# Mutation trials on a minibinder for a CopG-family protein

The target was a ribbon-helix-helix protein of the CopG family from a Euryarchaeota archaeon.

Target sequence: MLAAVLMTPKGSVTRSVRIEKDADERLRKLADQSDTSVNTLVNRALRKFVEWDAYGEKFGFVTFPGIILVKMMDHLSEEEATELGKWAGRNLLKEYITFWFKEVTPETLIEGFPRLFAKYAHAFAYEEHVEDDYRVIILKHSGGPRWSTFYQEAAETAFRELLNREIHVEKSENQVVLRLRWVEKRIK

Starting binder, 63 residues: NIDEALDRLEELLEELIKEQRAAYREAKERGDEDAVASILFFIMFAKVQEDFVREEKERRRRQ

Co-folded model of the target and the binder:
Amino acid sequence: MLAAVLMTPKGSVTRSVRIEKDADERLRKLADQSDTSVNTLVNRALRKFVEWDAYGEKFGFVTFPGIILVKMMDHLSEEEATELGKWAGRNLLKEYITFWFKEVTPETLIEGFPRLFAKYAHAFAYEEHVEDDYRVIILKHSGGPRWSTFYQEAAETAFRELLNREIHVEKSENQVVLRLRWVEKRIK
Amino acid sequence: NIDEALDRLEELLEELIKEQRAAYREAKERGDEDAVASILFFIMFAKVQEDFVREEKERRRRQ
């Protein structure tokens, strides 16, 4: 279901746009510096806009330098990071997921958090695989142990309170591992 | 001068953080989860600013 909603139909369209001269010059320089094309950069920017930025305006998302975000949680106690994580899981994720995807399911919750946050918020690197009866999601970040606590508590609280489902979370200084029991595919 | 301004700014940040710690305890006691979250976010941002001020004071002392 989620994959079908987010899947882009195969193919592309050609659309003519007028680009300011200065912006075009900057795009060409950026493309050269990144060993890519202007077309690639433009498509990346448009995809981010429709998948993230348009929703971010309504939620009041802001941009912070990553080094500030890394340092922020160091100033909270473990108990305080836990409190924030639970609050985020029960309050923020329901609103975000419902707005992004219309419904809250295991698939939409994971797509919204952590997948979109990995893709567009640079919160962590995202990896996923299947082990036996478990779907295993690995989040690697540079924020330290209180960020790991925050992510753990947000995920556990969201699954428990929004989906009435317990998950198993392991954490370390810069990593969080979510283990979701793999159930038969849903027929819808 | 800049050194006096940095000292004053640090004092103001410490006072603000102290006030917010008191507000945190009051919000927690009354069970106001949204207030608790807002206050904790404020404290985090204020503490980062305090770190920046302290680092700048240390850098200027080494000159």
């Amino acid at each position: 279901m989620l994959a079908a909603v987010l899947m882009t139909p195969k193919g592309s369209v050609t659309r003519s746009v007028r680009i300011e001269k200065d912006a075009d010059e900057r795009l060409r320089k950026l493309a050269d510096q990144s060993d890519t094309s202007v077309n690639t950069l433009v498509n990346r920017a448009l995809r981010k806009f429709v998948e993230w930025d348009a929703y971010g305006e309504k939620f009041g998302f802001v941009t912070f330098p990553g080094i500030i975000l890394v340092k922020m949680m160091d100033h909270l106690s473990e108990e305080e990071a836990t409190e924030l994580g639970k609050w985020a899981g029960r309050n923020l994720l329901k609103e975000y997921i419902t707005f992004w995807f219309k419904e809250v399911t295991p698939e939409t919750l994971i797509e919204g958090f952590p997948r979109l946050f990995a893709k567009y918020a640079h919160a962590f690197a995202y990896e996923e695989h299947v082990e036996d009866d478990y779907r295993v999601i690995i989040l690697k970040h540079s924020g330290g142990p209180r960020w790991s606590t925050f992510y753990q508590e947000a995920a556990e609280t969201a699954f428990r309170e929004l989906l009435n489902r317990e998950i198993h979370v392991e954490k370390s200084e810069n990593q969080v591992v979510l283990r979701l029991r793999w159930v038969e595919k849903r027929i819808k | 001068n800049i050194d006096e301004a940095l000292d004053r700014l640090e004092e103001l940040l410490e006072e603000l953080i102290k006030e917010q710690r008191a507000a945190y305890r009051e919000a927690k006691e009354r069970g106001d989860e949204d207030a608790v979250a807002s206050i904790l976010f404020f404290i985090m941002f204020a503490k980062v600013q305090e770190d920046f001020v302290r680092e700048e004071k240390e850098r200027r002392r080494r000159q």

Every structure and binding effect described here was computed, and none was measured.

## Trial 1

The starting binder, the first reference for comparison, received E33Q, L40G, F41Y and V48I, all in helix 2. E33 had formed a salt bridge with target R90, L40 had packed against target E80 and V48 against target K71 and M72, while F41 had no consistent contact.

What these mutations did to predicted binding was weaken it greatly, and they were dropped. The variant could not be placed reliably on the target. Glycine removes packing surface and tends to destabilize helices, making L40G a plausible but unproven cause.

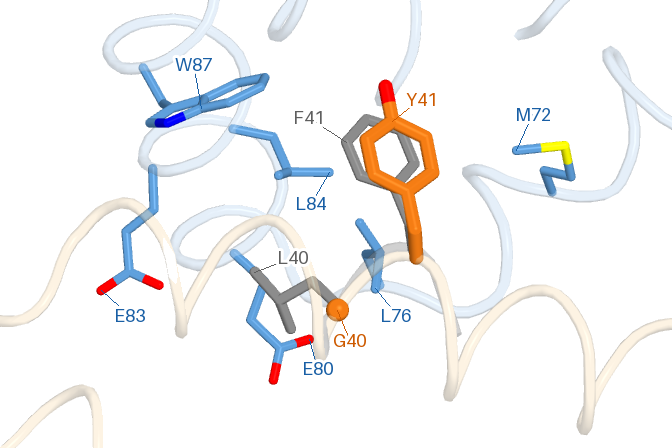
F41Y and L40G laid onto the earlier design's pose near target E80, L84 and W87, with old side chains gray, new ones orange and target residues blue. The close-ups each come from a single predicted structure, whose polar contacts are dashed; some don't hold up in repeat predictions, and the text doesn't count them.

## Trial 2

E33D shortened the binder acid that paired with target R90.

Predicted affinity turned out about the same, so the reference stayed. D33 kept the salt bridge, and binder F41 gained contact with target W87. Either acid apparently reached the flexible arginine.

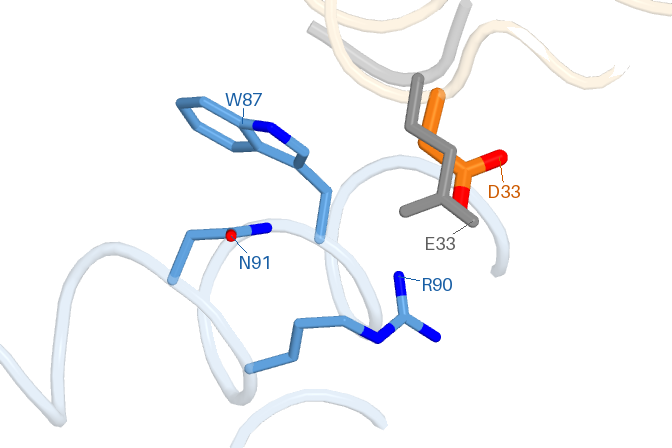
E33D beside target W87, R90 and N91.

## Trial 3

R21H in helix 1 was combined with D34P, F45L and V48A in helix 2. On the target, R21 had paired with E80, D34 had hydrogen-bonded to W87, F45 had grazed M72, and V48 had rested against K71 and M72.

Of the two designs, the better predicted binder was the reference, which was kept. The variant's binding geometry was uncertain. Histidine's shorter reach, proline's strain on a helix and alanine's small surface could each have contributed.

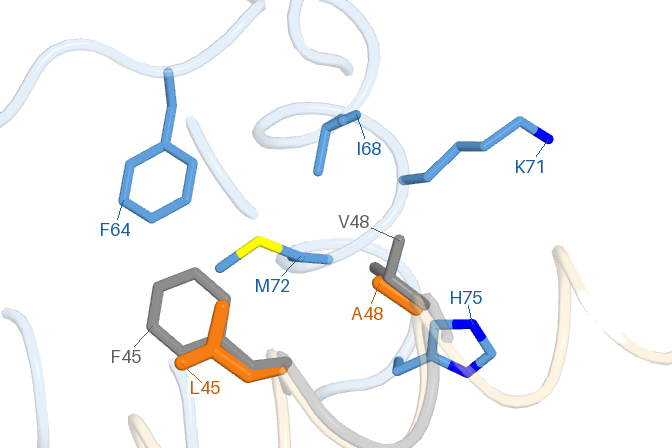
V48A and F45L near target K71, M72 and H75.

## Trial 4

The mutations were D34E, F41Y, K47M and V48M. Binder D34 had bonded to target W87, K47 had lain along target H75, and V48 had met target K71 and M72. F41 had no regular partner.

The set impaired predicted binding and was discarded. With no dependable model of the complex, the loss could not be traced to one mutation.

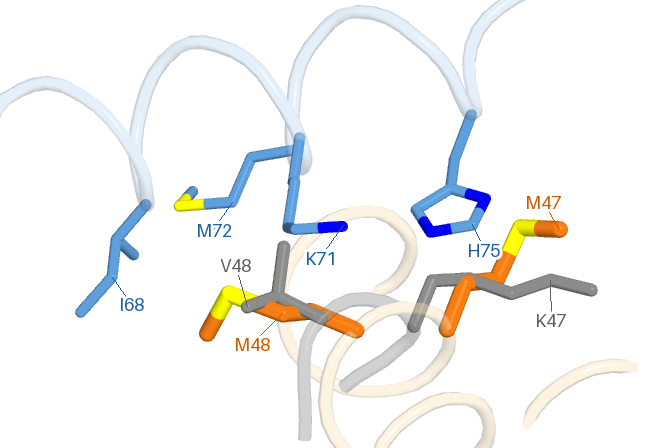
V48M and K47M near target K71, M72 and H75.

## Trial 5

D34N replaced the binder acid that hydrogen-bonded to target W87 with its neutral amide.

This was an affinity-neutral change in the prediction and was not adopted. N34 kept the bond, suggesting that an oxygen able to accept it sufficed without a charge.

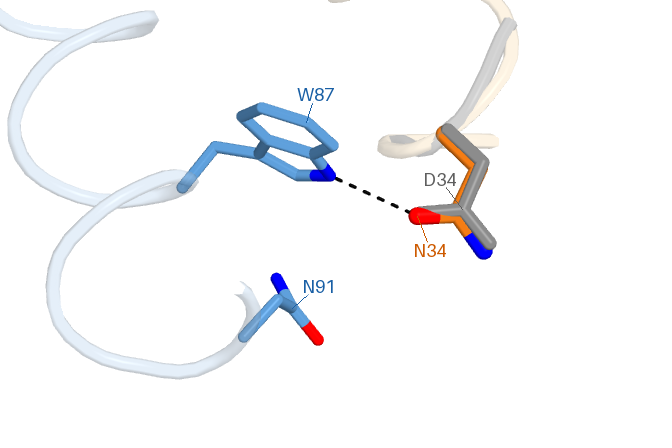
D34N beside target W87 and N91.

## Trial 6

Y24N in helix 1 came with D34M, F41M and V48Y. Y24 had hydrogen-bonded to target E83 and D34 to target W87. V48 had packed against target K71 and M72, and F41 had lacked a lasting contact.

Grafting these onto the reference loosened its predicted grip, so they were left out. No trustworthy pose emerged. Lost hydrogen bonds or crowding by the much larger Y48 were possible reasons.

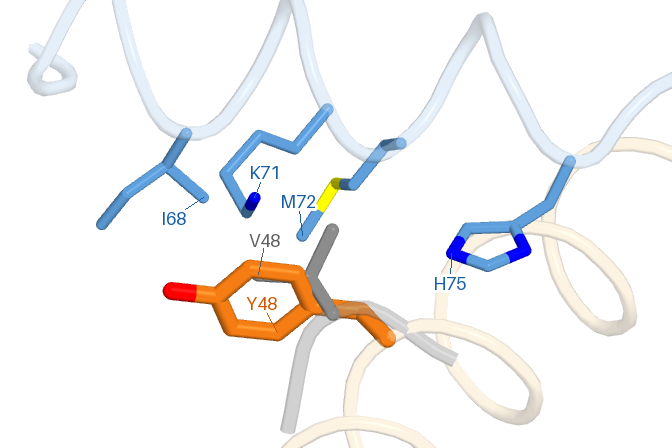
V48Y near target I68, K71, M72 and H75.

## Trial 7

Y24R, V36K and F41L were introduced together. Y24 had bonded to target E83, V36 had only brushed that residue, and F41 had no stable contact.

Their predicted effect was to weaken binding, and the reference stood. The variant's placement was unresolved. Adding positive charges near target E80 and E83 was evidently not enough in this combination.

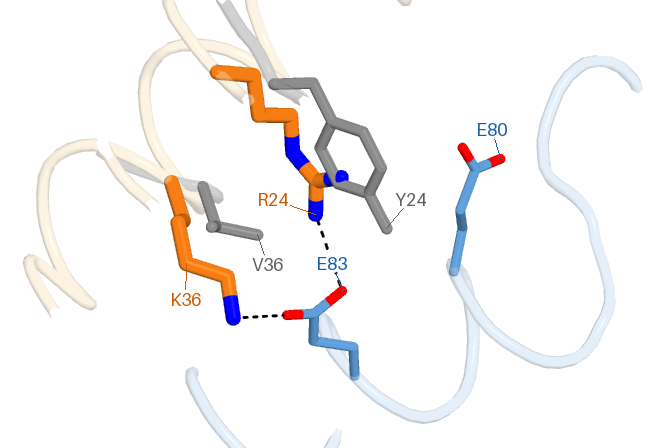
Y24R and V36K near target E80 and E83.

## Trial 8

E33S exchanged the binder's salt-bridge partner for target R90 for a small, neutral residue.

Computed affinity came out essentially unchanged, and the mutation was set aside. S33 only skimmed target W87 and R90. The bridge therefore seemed dispensable, as salt bridges exposed to water often are.

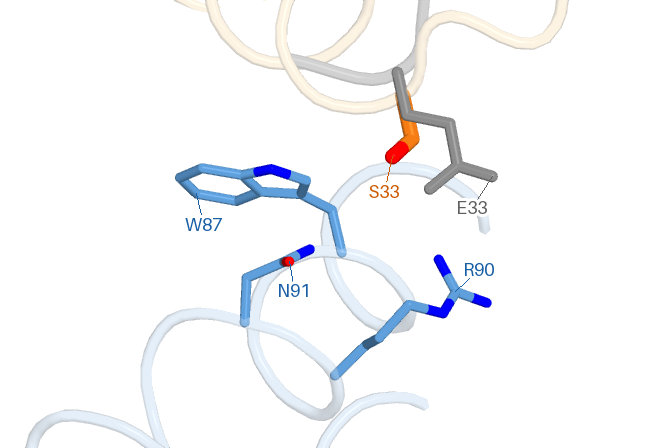
E33S beside target W87, R90 and N91.

## Trial 9

K47G removed the helix 2 side chain that had lain against target H75.

Between variant and reference, the variant was by far the better predicted binder and became the new reference. The G47 backbone hydrogen-bonded to H75, and binder R21 gained a bond to the H75 backbone. Binder Y24 switched its hydrogen bond from target E83 to E79 and settled against E80. Removing the lysine probably let the helix sit closer, outweighing glycine's usual cost to helix stability.

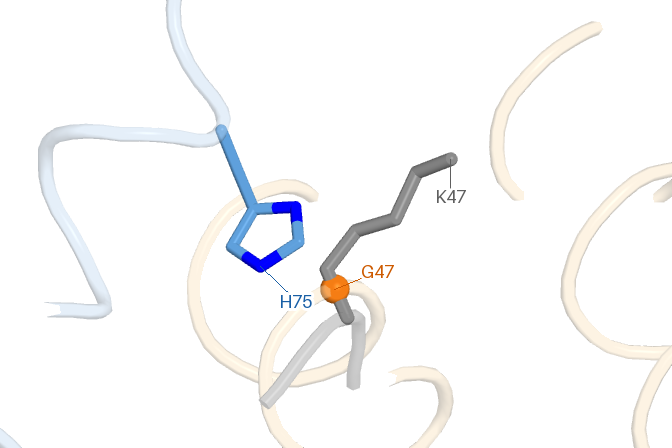
K47G beside target H75.

## Trial 10

The mutations were R21M, D34E and M44F. R21 had engaged target E80 and the H75 backbone, and D34 had bonded to target W87. M44 had nestled among target M72, M73, L76 and L84.

Together they severely impaired predicted binding and were rejected. No convincing complex was obtained. Methionine could not reproduce arginine's polar bonds, and a rigid phenylalanine may have fitted poorly where flexible M44 had sat, but neither effect was isolated.

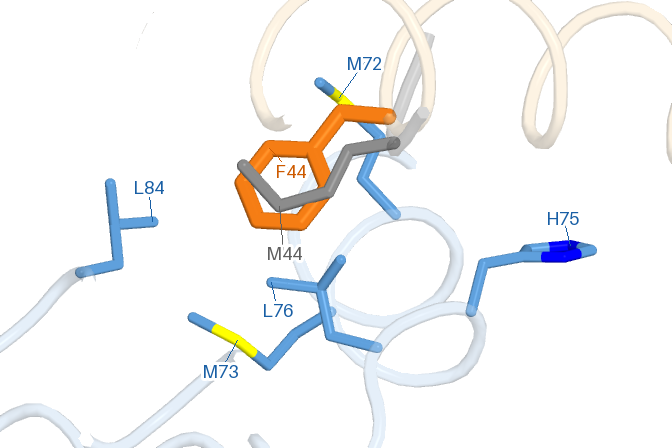
M44F among target M72, M73, H75, L76 and L84.

## Trial 11

Y24F removed the hydroxyl from a binder ring that had hydrogen-bonded to target E79 and packed against E80.

For the modelled complex, this was an affinity-enhancing change, and it was carried forward. F24 lay across target E79, E80 and E83, although binder D34 lost its bond to target W87. Glutamates offer nonpolar carbons below their charged tips, and covering these may have been worth more than the hydroxyl's bond.

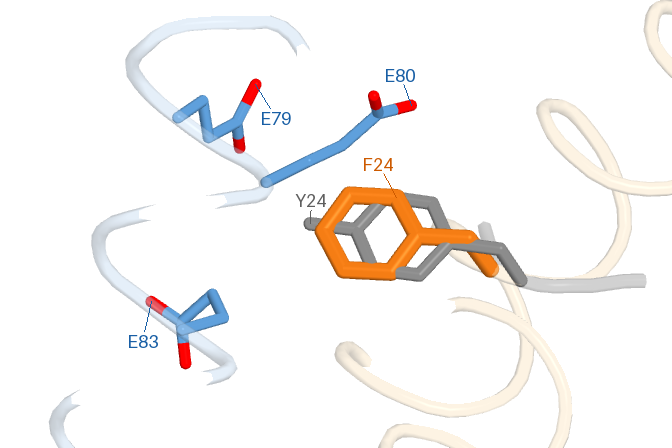
Y24F against target E79, E80 and E83.

## Trial 12

R25S in helix 1 accompanied L40V and F41L. R25 had no consistent contact. By now L40 packed against target L76, E80, E83 and L84, and F41 against target L84 and W87.

Adding these to the reference loosened its computed grip sharply, and they were not kept. V40 no longer reached E83, neither L41 nor S25 held a contact, and binder M44 lost target L84. The smaller side chains at 40 and 41 probably left the hydrophobic interface underfilled, though their separate shares were unknown.

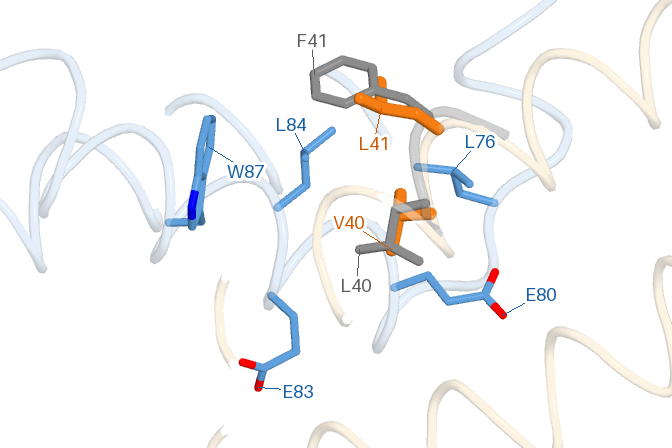
L40V and F41L facing target L76, E80, E83, L84 and W87.

## Trial 13

L12E, E33S, D34N and I39S were made together. Binder L12 and I39 had no regular target partners. E33 had packed and paired with target R90 and hydrogen-bonded to N91, while D34 had barely reached target W87.

The combination strengthened predicted binding and became the reference. N34 restored the hydrogen bond to W87, S33 lightly touched W87, R90 and N91, and E12 and S39 made no steady contact. Since E33S and D34N had each been neutral on the starting binder, the gain may have depended on the changed background or on the other two mutations.

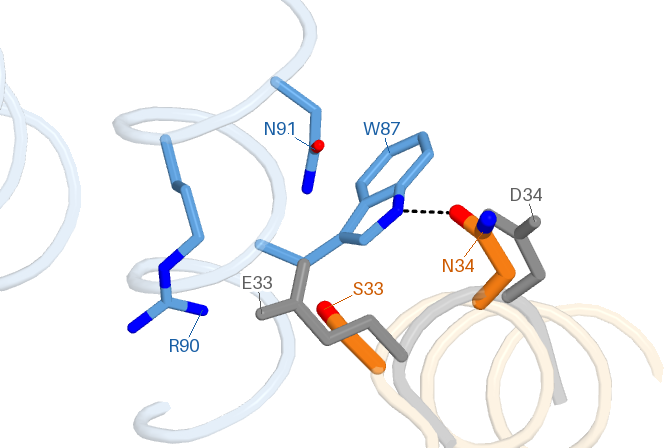
E33S and D34N beside target W87, R90 and N91.

## Trial 14

Q49M altered a helix 2 residue with no lasting target contact.

Predicted affinity turned out much the same, and the reference was retained. M49 also found no partner, which probably explained the indifference. Elsewhere, binder S33 gained a hydrogen bond to target R90.

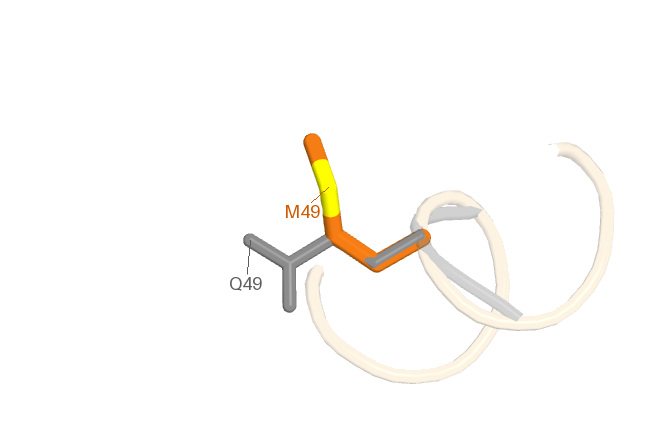
Q49M, with no target residue close enough to be drawn.

## Trial 15

F42E, F45I and R61A all fell in helix 2. Of the old residues, only F45 had met the target, grazing M72.

Of the two designs, the variant was predicted to bind better, and it took over as the reference. I45 still only grazed M72, while E42 and A61 had no steady partners. The contacts did not explain the gain.

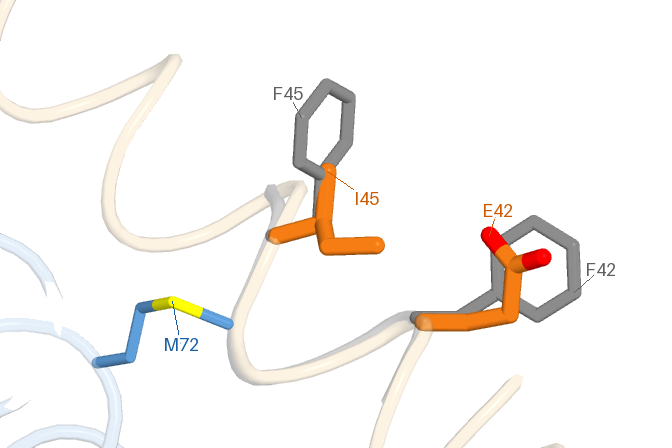
F45I and F42E, with target M72.

## Trial 16

G47R put a long side chain where the binder backbone had hydrogen-bonded to target H75.

It impaired predicted binding and was dropped. R47 packed against H75 in place of the backbone bond. Binder L40 and I43 lost target L76, and binder M44 lost target M73. Like the original lysine, arginine probably held the helix away from the target.

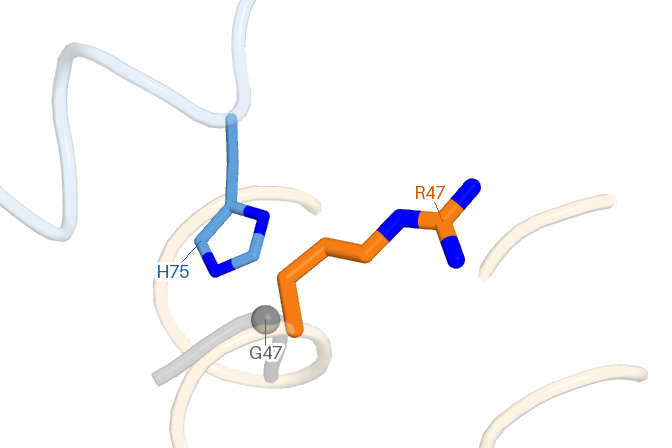
G47R beside target H75.

## The final design

The best design came from trial 15 and was predicted to bind far better than the start, with a confidently modelled interface. It carried L12E, Y24F, E33S, D34N, I39S, F42E, F45I, K47G and R61A.

Final sequence: NIDEALDRLEEELEELIKEQRAAFREAKERGDSNAVASSLFEIMIAGVQEDFVREEKERRARQ

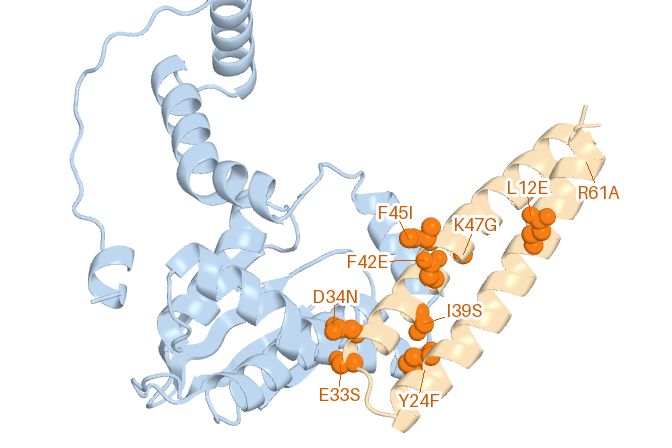
The final complex, with the target pale blue, the binder pale orange and side chains that differ from the start as orange spheres.

## What the predictions favored

The predictions favored a closely seated helix 2 with a hydrophobic face. Binder L40, F41, I43, M44 and V48 together covered target K71, M72, M73, L76, L84 and W87, with binder A37 also against W87. Glycine at 47 gave the clearest single gain, its backbone joining binder D51 in bonding to target H75.

On helix 1, phenylalanine was preferred to tyrosine at 24, lying over target E79, E80 and E83. Binder R21, R25 and K28 supplied salt bridges to that acidic patch, though none was tested alone. Near target W87, R90 and N91, small polar residues sufficed at binder positions 33 and 34, and neither needed a charge.

The best-supported thing to avoid was a long, basic side chain at 47. Shrinking L40 or F41, or replacing R21, M44 or V48, also accompanied weaker predicted binding, but only in combinations, so those cautions were less certain.